# Designing an antibody against an Aeromonas UPF0033 protein

The target is a UPF0033 domain-containing protein from Aeromonas.

Target sequence: MEQLDLTPWRCPEPLIRLKLWLRQARPGQSVCIQLGDAGSRQDIPAYLRRQGHQVQTREESAARLSLLLVVARPPRDAPEPMPPTP

Starting antibody Fv, with each chain numbered sequentially: VH: QVQLVQSGAEVKKPGASVKVSCKGSGYTFTDYDIHWVRQAPGQRLEWIGEIFPLDGYAKYNQKFKGRVTLTVDISASTAYMELSSLRSEDTAVYYCAREDYSDSLDIWGQGTLVTVSS VL: DVVMTQSPLSLPVTPGEPASISCRSSQSSQDSDGELEVNWYLQKPGQSPQLLIYGTSNRASGVPDRFSGSGSGTDFTLKISRVEAEDVGVYYCMQSFGGQITFGQGTKVEIK

In silico complex, binder last:
């Protein structure tokens, strides 16, 4: 299973990196997300659910939160078929 | 002092296009989505779309199908909304707004009146 | 496509009295663990909207504690415990589920 380790960063960096990862993801793709800081552990599951993705807690400890994300189909949005890469 | 400052009022004829600018200052421009919202006279707020400045990824309200384009110039800390094929119904105040981490629009521009008249 | 319906659309008030504004969504969150959340904005006469409440019940920075938000499922409420003259304007609820933002029709609060 693909891993997205966001534990090295603090708010807002985990959310920024998640948004960039989502640009490359396909509908129905799964990833295991690792979160460290308290803000991210609260905000990222809420964000993902508000965007319509499926999110399930896999593991939780004092040090980290592990989530299973299943990507929903993104809304129709950009003029380009793929997001630009920096 | 976080702020969004928009370009001035525009008067356009039907069929033309308009491009409104929104310059962010006092924060890291690439960290936050910029939303565009309009308000026709006496009407509710209507969401147009949003753009993430770091990668230029945009989402749109389906109502504006192919008539709106959101862009950014990171070096100028400026977002742009271009609306084409203007109609009188597009007469409105156009706002930009910043999305914070809680998915809320916490900072708004002053608004730009776009008047479409023959 | 979530439609947000506010009531009342016009709310004349006397200063010092409470006010209550309802917002109903056409559907709730479809996530197994999530519920729909709403934000509230005030647009004072001649001004841009300003954030009052986010995440249904959290006051934004600098918002007086006479403002409170509540609700769950499809029904949400903004309350002003004691209306002041500076509270006049149009109040909007907003939702962002699925990355699509919709606003209610607005509730115009004005002094009687």
């Amino acid at each position: 299973m693909e891993q997205l380790d966001l534990t090295p960063w603090r708010c807002p960096e985990p959310l920024i990196r998640l948004k960039l990862w989502l640009r490359q993801a396909r509908p129905g793709q799964s990833v295991c997300i690792q979160l460290g800081d308290a803000g991210s552990r609260q905000d990222i599951p809420a964000y993902l659910r508000r965007q319509g993705h499926q999110v399930q807690t896999r593991e939780e400890s004092a040090a980290r939160l592990s989530l299973l994300l299943v990507v929903a189909r993104p809304p129709r949005d950009a003029p380009e078929p793929m997001p630009p890469t920096p | 002092q976080v702020q969004l400052v928009q370009s001035g009022a525009e008067v356009k004829k039907p069929g033309a296009s308009v491009k409104v600018s929104c310059k962010g200052s006092g924060y890291t421009f690439t960290d936050y989505d910029i939303h565009w919202v309009r308000q026709a006279p006496g009407q509710r707020l209507e969401w147009i779309g949003e753009i993430f400045p770091l990668d230029g990824y945009a989402k749109y309200n389906q109502k504006f199908k192919g008539r709106v384009t959101l862009t950014v110039d990171i070096s100028a800390s400026t977002a742009y909304m271009e609306l084409s094929s203007l109609r009188s119904e597009d007469t409105a105040v156009y706002y930009c707004a910043r999305e914070d981490y809680s998915d809320s629009l916490d900072i708004w521009g002053q608004g730009t009146l776009v008047t479409v008249s023959s | 496509d979530v439609v947000m319906t506010q009531s009342p659309l016009s709310l004349p008030v006397t200063p010092g009295e409470p006010a209550s504004i309802s917002c109903r969504s056409s559907q709730s969150s479809q996530d197994s663990d999530g519920e729909l959340e709403v934000n509230w904005y005030l647009q004072k006469p001649g001004q841009s909207p300003q954030l009052l409440i986010y995440g249904t019940s959290n006051r934004a920075s600098g918002v007086p504690d006479r403002f409170s938000g509540s609700g769950s499922g499809t029904d949400f409420t903004l309350k002003i415990s004691r209306v002041e003259a500076e509270d006049v304007g149009v109040y909007y609820c907003m939702q962002s589920f699925g990355g699509q933002i919709t606003f209610g029709q607005g509730t115009k609060v004005e002094i009687k």

Every structure and binding outcome here is a computational prediction, not a measurement.

## 1. Light-chain S96I

Does light-chain S96I weaken or strengthen binding to the target?

Prediction: It strengthens binding.

In CDR-L3, Ser96 only grazes the target's Arg50, whereas isoleucine packs against it. Light-chain Gly99 also gains a backbone hydrogen bond to that arginine. A larger nonpolar side chain probably suits the hydrocarbon stretch below arginine's charged tip. The mutation is carried forward.

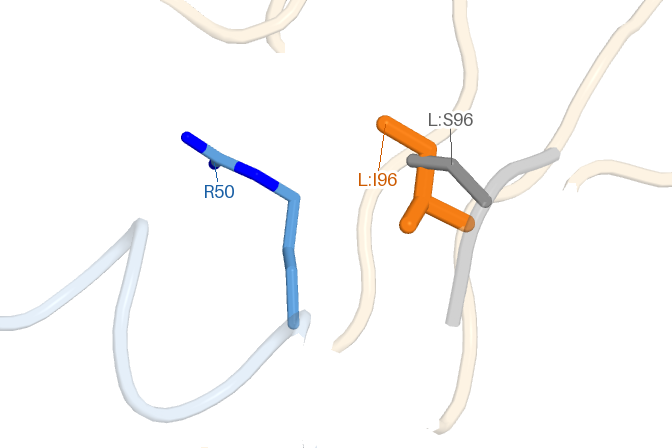
Light-chain S96I beside target Arg50, with the old side chain in gray, the new one in orange and the target in blue. These views use one predicted model apiece and draw its polar contacts as dashes; the text follows the consensus of the predictions, so the two can differ.

## 2. Light-chain G98Q

Does light-chain G98Q improve complementarity at the interface?

Prediction: Yes, binding improves.

Glycine and glutamine at this CDR-L3 position make the same backbone hydrogen bond with target Arg50, so the contacts don't explain the gain. Replacing a flexible glycine may steady the loop. G98Q joins S96I in the best design so far.

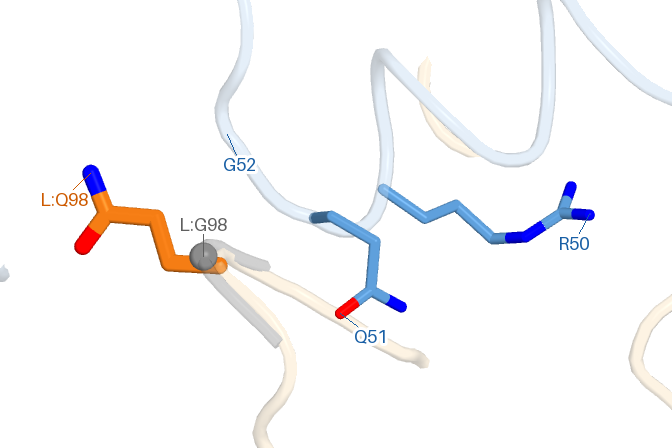
Light-chain G98Q with target Arg50, Gln51 and Gly52.

## 3. Heavy-chain E99Y

Is the heavy-chain E99Y candidate expected to bind more strongly or more weakly?

Prediction: More weakly.

Glu99 in CDR-H3 brushes target Tyr47. Tyrosine instead brushes target Arg50, while heavy-chain Tyr101 loses its packing on target Cys11. The bulky ring may disturb the loop, and it removes a negative charge near an arginine. Glu99 stays.

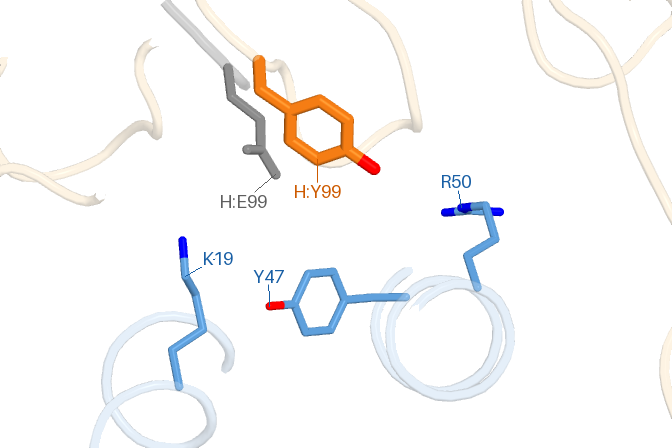
Heavy-chain E99Y with target Lys19, Tyr47 and Arg50.

## 4. Light-chain I96T

Does light-chain I96T enhance binding to the target?

Prediction: No, it reduces binding.

Both side chains pack against target Arg50, but threonine is smaller and carries a hydroxyl. Together with the serine result, this suggests that the amount of nonpolar surface against the arginine matters. Ile96 is retained.

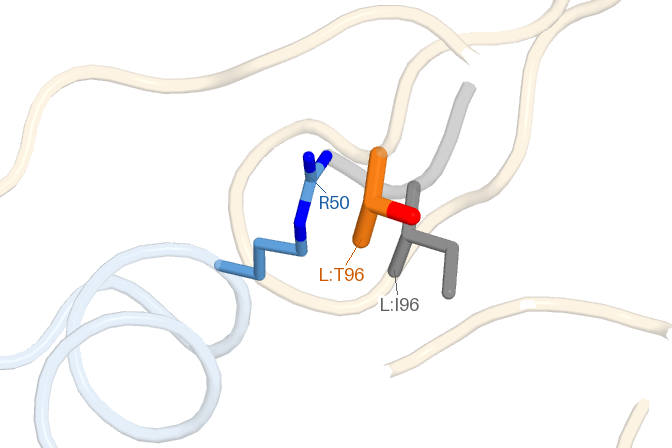
Light-chain I96T next to target Arg50.

## 5. Heavy-chain D33E

Does heavy-chain D33E weaken or strengthen binding?

Prediction: It weakens binding sharply.

Asp33 in CDR-H1 forms a salt bridge with target Lys19. Glutamate keeps the bridge and adds packing on the lysine, while light-chain Asp33 gains a hydrogen bond to the backbone of target Val55. These contacts don't account for the drop, though the extra methylene may strain a closely spaced pair. Aspartate stays.

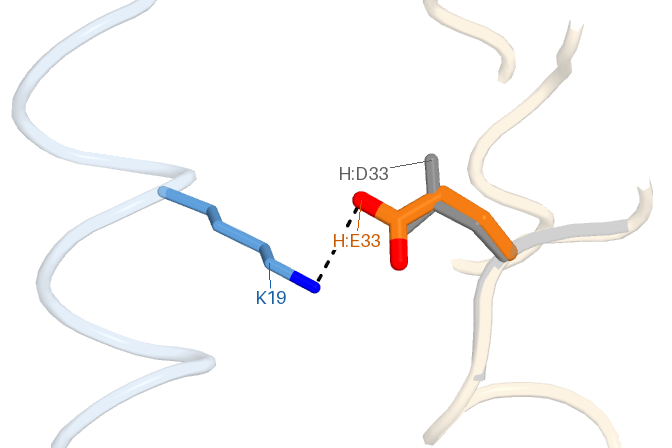
Heavy-chain D33E at target Lys19, with the old binder laid onto the new pose.

## 6. Light-chain D33E

Does light-chain D33E improve the fit with the target?

Prediction: No, binding is essentially unchanged.

In the best design so far, this CDR-L1 aspartate only skims target Arg49, Val55 and Gln56. Glutamate packs against target Gln56 and Thr57 and hydrogen-bonds to the latter. Other contacts appear too, including a salt bridge from light-chain Asp31 to target Arg49. They bring no clear benefit, and the mutation is set aside.

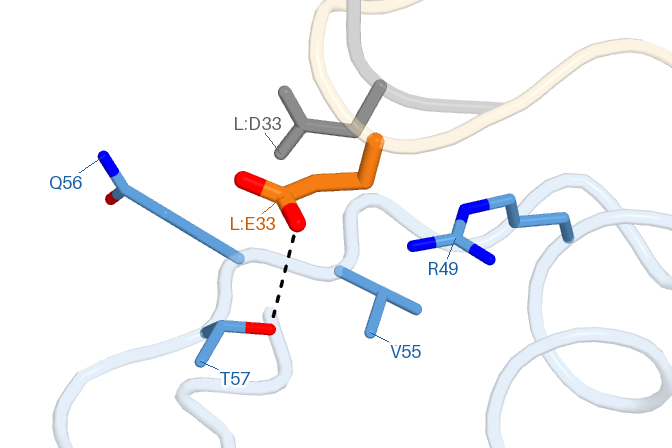
Light-chain D33E with target Arg49, Val55, Gln56 and Thr57.

## 7. Heavy-chain F52R

Is heavy-chain F52R predicted to strengthen or weaken binding?

Prediction: It weakens binding severely.

Phe52 in CDR-H2 rests against Ile16 and Lys19 on a target helix. The arginine candidate cannot be placed reliably on the target, so its contacts are unknown. Losing the ring and putting a positive charge near a lysine are both plausible costs. Phe52 remains.

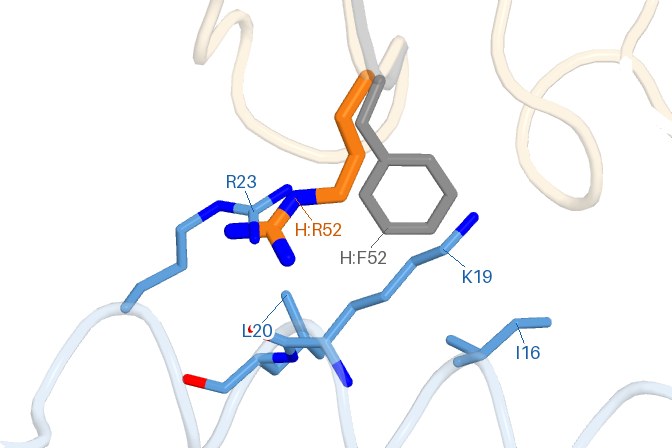
Heavy-chain F52R laid onto the earlier design's pose, with target Ile16, Lys19, Leu20 and Arg23.

## 8. Heavy-chain Y101H

Does heavy-chain Y101H enhance binding?

Prediction: No, binding is about the same.

Tyr101 in CDR-H3 lies against target Cys11 and Pro12, while histidine covers Pro12 and Leu15. The smaller ring appears to trade one patch of packing for a comparable one. Tyrosine is kept.

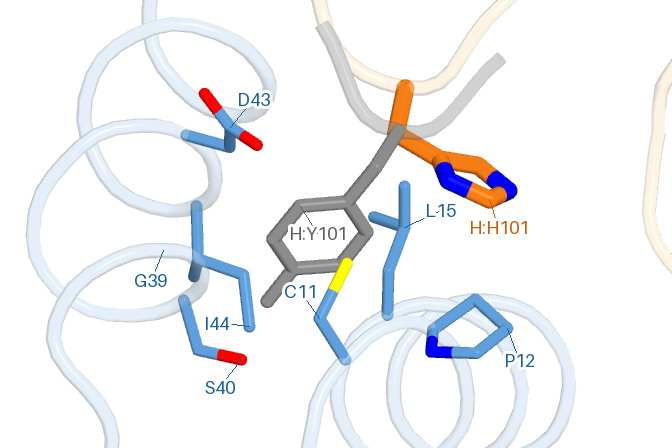
Heavy-chain Y101H among target residues including Cys11, Pro12, Leu15 and Asp43.

## 9. Heavy-chain D103G

Does heavy-chain D103G weaken or strengthen binding?

Prediction: It strengthens binding.

Asp103 in CDR-H3 packs against target Arg50 and forms a salt bridge with it. Glycine hardly reaches the arginine, but its neighbours take over: heavy-chain Glu99 makes the salt bridge, and the backbones of Tyr101 and Ser102 add hydrogen bonds. Elsewhere, heavy-chain Leu54 loses its packing on target Leu20.

Removing the side chain probably lets the loop settle around the arginine, so even a salt bridge can be worth giving up. D103G joins light-chain S96I/G98Q in the best design so far.

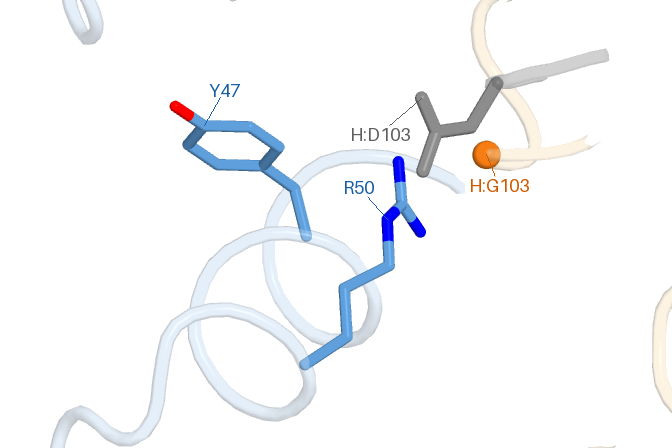
Heavy-chain D103G with target Tyr47 and Arg50.

## 10. Heavy-chain Y101F

Does heavy-chain Y101F improve complementarity?

Prediction: No, binding holds roughly level.

Tyr101 now packs against target Cys11, Pro12, Leu15 and Asp43. Phenylalanine keeps the nonpolar contacts but loses Asp43 and the backbone hydrogen bond to target Arg50. The hydroxyl therefore seems dispensable, but with nothing gained, tyrosine stays.

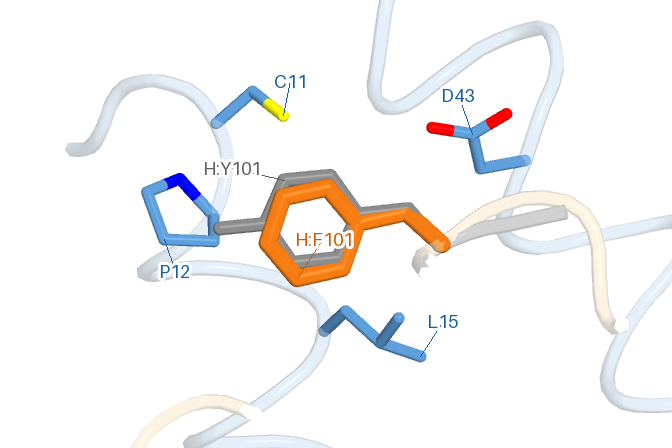
Heavy-chain Y101F with target Cys11, Pro12, Leu15 and Asp43.

## 11. Light-chain I96W

Is the light-chain I96W candidate expected to bind more strongly or more weakly?

Prediction: Neither; binding stays about the same.

Like isoleucine, tryptophan packs against target Arg50, but the pose shifts. Heavy-chain Glu99 and Tyr101 lose their bonds to that arginine, and Tyr101 comes off target Leu15. The broad ring may offset those losses with its own packing. Ile96 is retained.

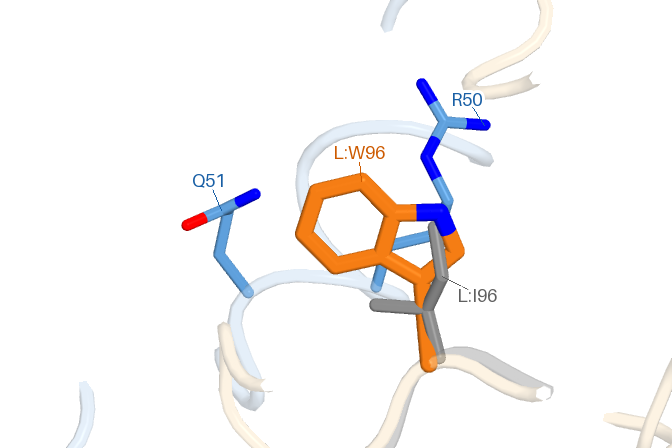
Light-chain I96W with target Arg50 and Gln51.

## 12. Heavy-chain F52G

Does heavy-chain F52G enhance binding?

Prediction: No, it greatly reduces binding.

Glycine gives up the packing on target Ile16 and Lys19, leaving a faint contact with target Arg23. Heavy-chain Glu99 and Tyr101 also lose their bonds to target Arg50. Heavy-chain Asp31 and Asp55 gain packing on target Pro12 and Arg23 respectively, apparently too little to replace the ring. The mutation is dropped.

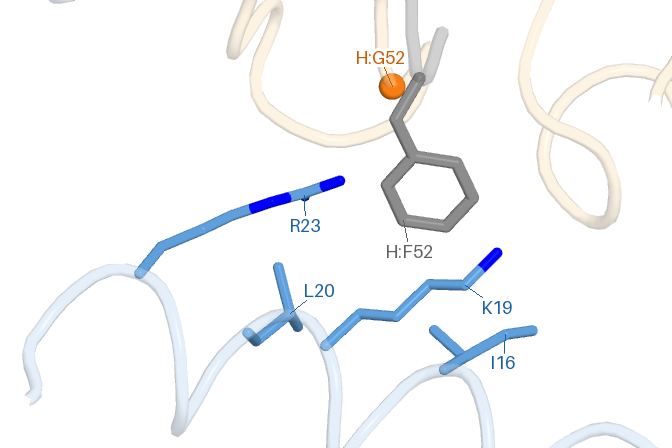
Heavy-chain F52G with target Ile16, Lys19, Leu20 and Arg23.

## 13. Heavy-chain D55K

Does heavy-chain D55K weaken or strengthen binding?

Prediction: It weakens binding by a wide margin.

Asp55 in CDR-H2 sits against target Leu20 and forms a salt bridge with target Arg23. Lysine keeps only the leucine contact. The pose shifts, bringing heavy-chain Phe52 and Leu54 onto that leucine while heavy-chain Glu99 and Tyr101 lose their bonds to target Arg50. Turning attraction to Arg23 into repulsion is the likely cause. Asp55 stays.

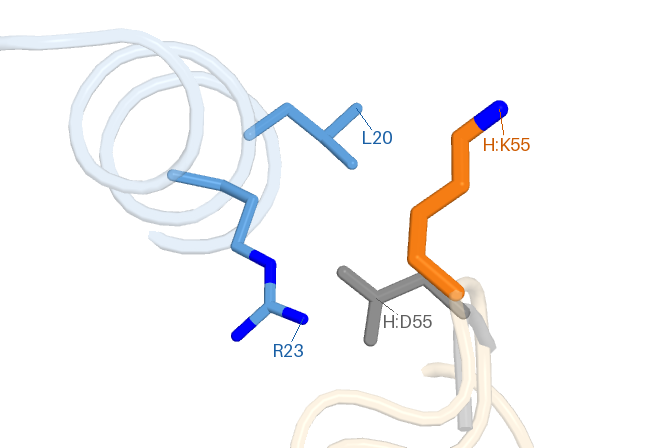
Heavy-chain D55K with target Leu20 and Arg23.

## 14. Light-chain Q98N

Does light-chain Q98N improve the fit at the interface?

Prediction: No, binding is essentially unchanged.

In the best design so far, Gln98 packs against target Pro75 as well as bonding to the backbone of target Arg50. The shorter asparagine keeps only the backbone bond, suggesting that the proline contact adds little. Glutamine remains.

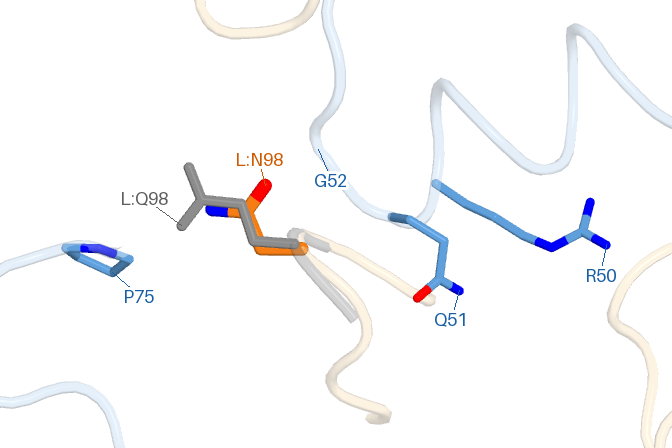
Light-chain Q98N with target Arg50, Gln51, Gly52 and Pro75.

## 15. Light-chain Q98R

Is light-chain Q98R predicted to strengthen or weaken binding?

Prediction: Neither; binding stays about level.

Arginine also keeps the backbone bond to target Arg50 and loses the packing on target Pro75. Glutamine, asparagine and arginine fare alike, which fits the idea that backbone shape matters more here than side-chain length or charge. Gln98 is kept.

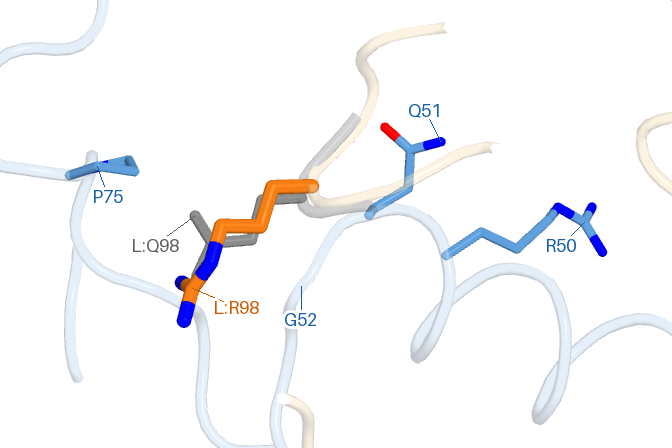
Light-chain Q98R with target Arg50, Gln51, Gly52 and Pro75.

## 16. Heavy-chain F52V

Does heavy-chain F52V enhance binding?

Prediction: No, it reduces binding steeply.

Valine loses the ring's packing on target Ile16 and Lys19 and makes only glancing contacts in a shifted pose. Heavy-chain Asp55 comes away from target Leu20 and Arg23, and heavy-chain Tyr57 also leaves that arginine. New hydrogen bonds to target Lys19, Tyr47 and Gln51 apparently cannot compensate. A small hydrophobic group seems insufficient here, and Phe52 stays.

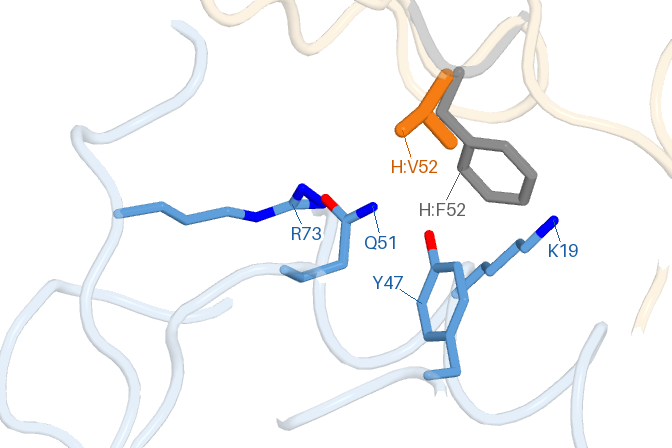
Heavy-chain F52V with target Lys19, Tyr47, Gln51 and Arg73, the old binder laid onto the new pose.

## 17. Heavy-chain D31Y

Does heavy-chain D31Y weaken or strengthen binding?

Prediction: Neither; it's about steady.

Asp31 in CDR-H1 leans on target Ile16. Tyrosine keeps that contact and extends to target Pro12 without clear benefit, so this position seems tolerant of quite different chemistry. The mutation is not carried forward.

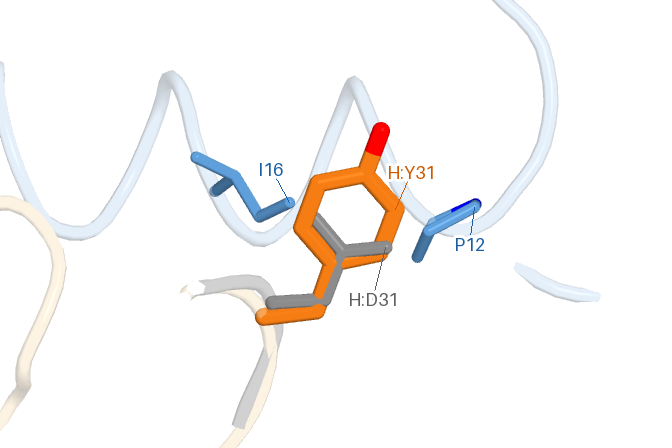
Heavy-chain D31Y with target Pro12 and Ile16.

## The best design

The best design overall combines heavy-chain D103G with light-chain S96I/G98Q. It is predicted to bind far better than the starting antibody, and all three mutations lie around target Arg50.

Final sequence: VH: QVQLVQSGAEVKKPGASVKVSCKGSGYTFTDYDIHWVRQAPGQRLEWIGEIFPLDGYAKYNQKFKGRVTLTVDISASTAYMELSSLRSEDTAVYYCAREDYSGSLDIWGQGTLVTVSS VL: DVVMTQSPLSLPVTPGEPASISCRSSQSSQDSDGELEVNWYLQKPGQSPQLLIYGTSNRASGVPDRFSGSGSGTDFTLKISRVEAEDVGVYYCMQIFQGQITFGQGTKVEIK

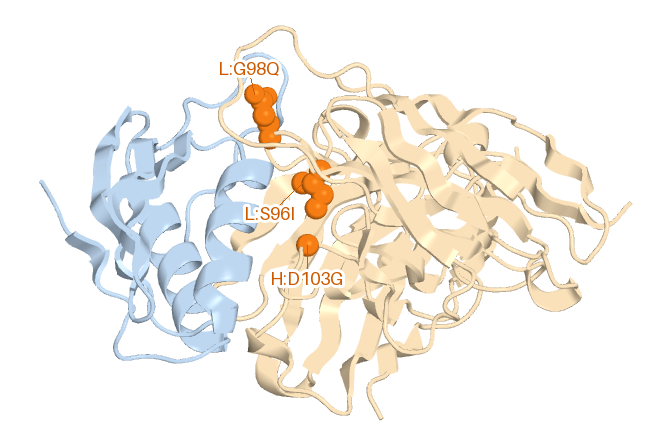
The final complex, with the target in pale blue, the binder in pale orange and side chains that differ from the start as orange spheres.

## What this target wants from a binder

The predictions favor surrounding target Arg50 with both CDR3 loops. On the heavy chain, that means glutamate at 99 for a salt bridge and glycine at 103, which appears to let the neighbouring backbone form hydrogen bonds. On the light chain, they favor a sizeable hydrophobic residue at 96 over serine or threonine. Light-chain 98 bonds through its backbone and accepts glutamine, asparagine or arginine, while glycine does less well.

Along the target helix bearing Ile16, Lys19, Leu20 and Arg23, the predicted preferences are stricter: heavy-chain Phe52 for packing, Asp33 to pair with the lysine and Asp55 to pair with the arginine. There is more freedom near target Pro12, where heavy-chain 101 accepts tyrosine, phenylalanine or histidine.

The models argue against shrinking or charging heavy-chain Phe52, lengthening heavy-chain Asp33, reversing the charge of heavy-chain Asp55 and putting tyrosine at heavy-chain 99. Extra contacts alone, as at heavy-chain 31 and light-chain 33, bring no predicted gain.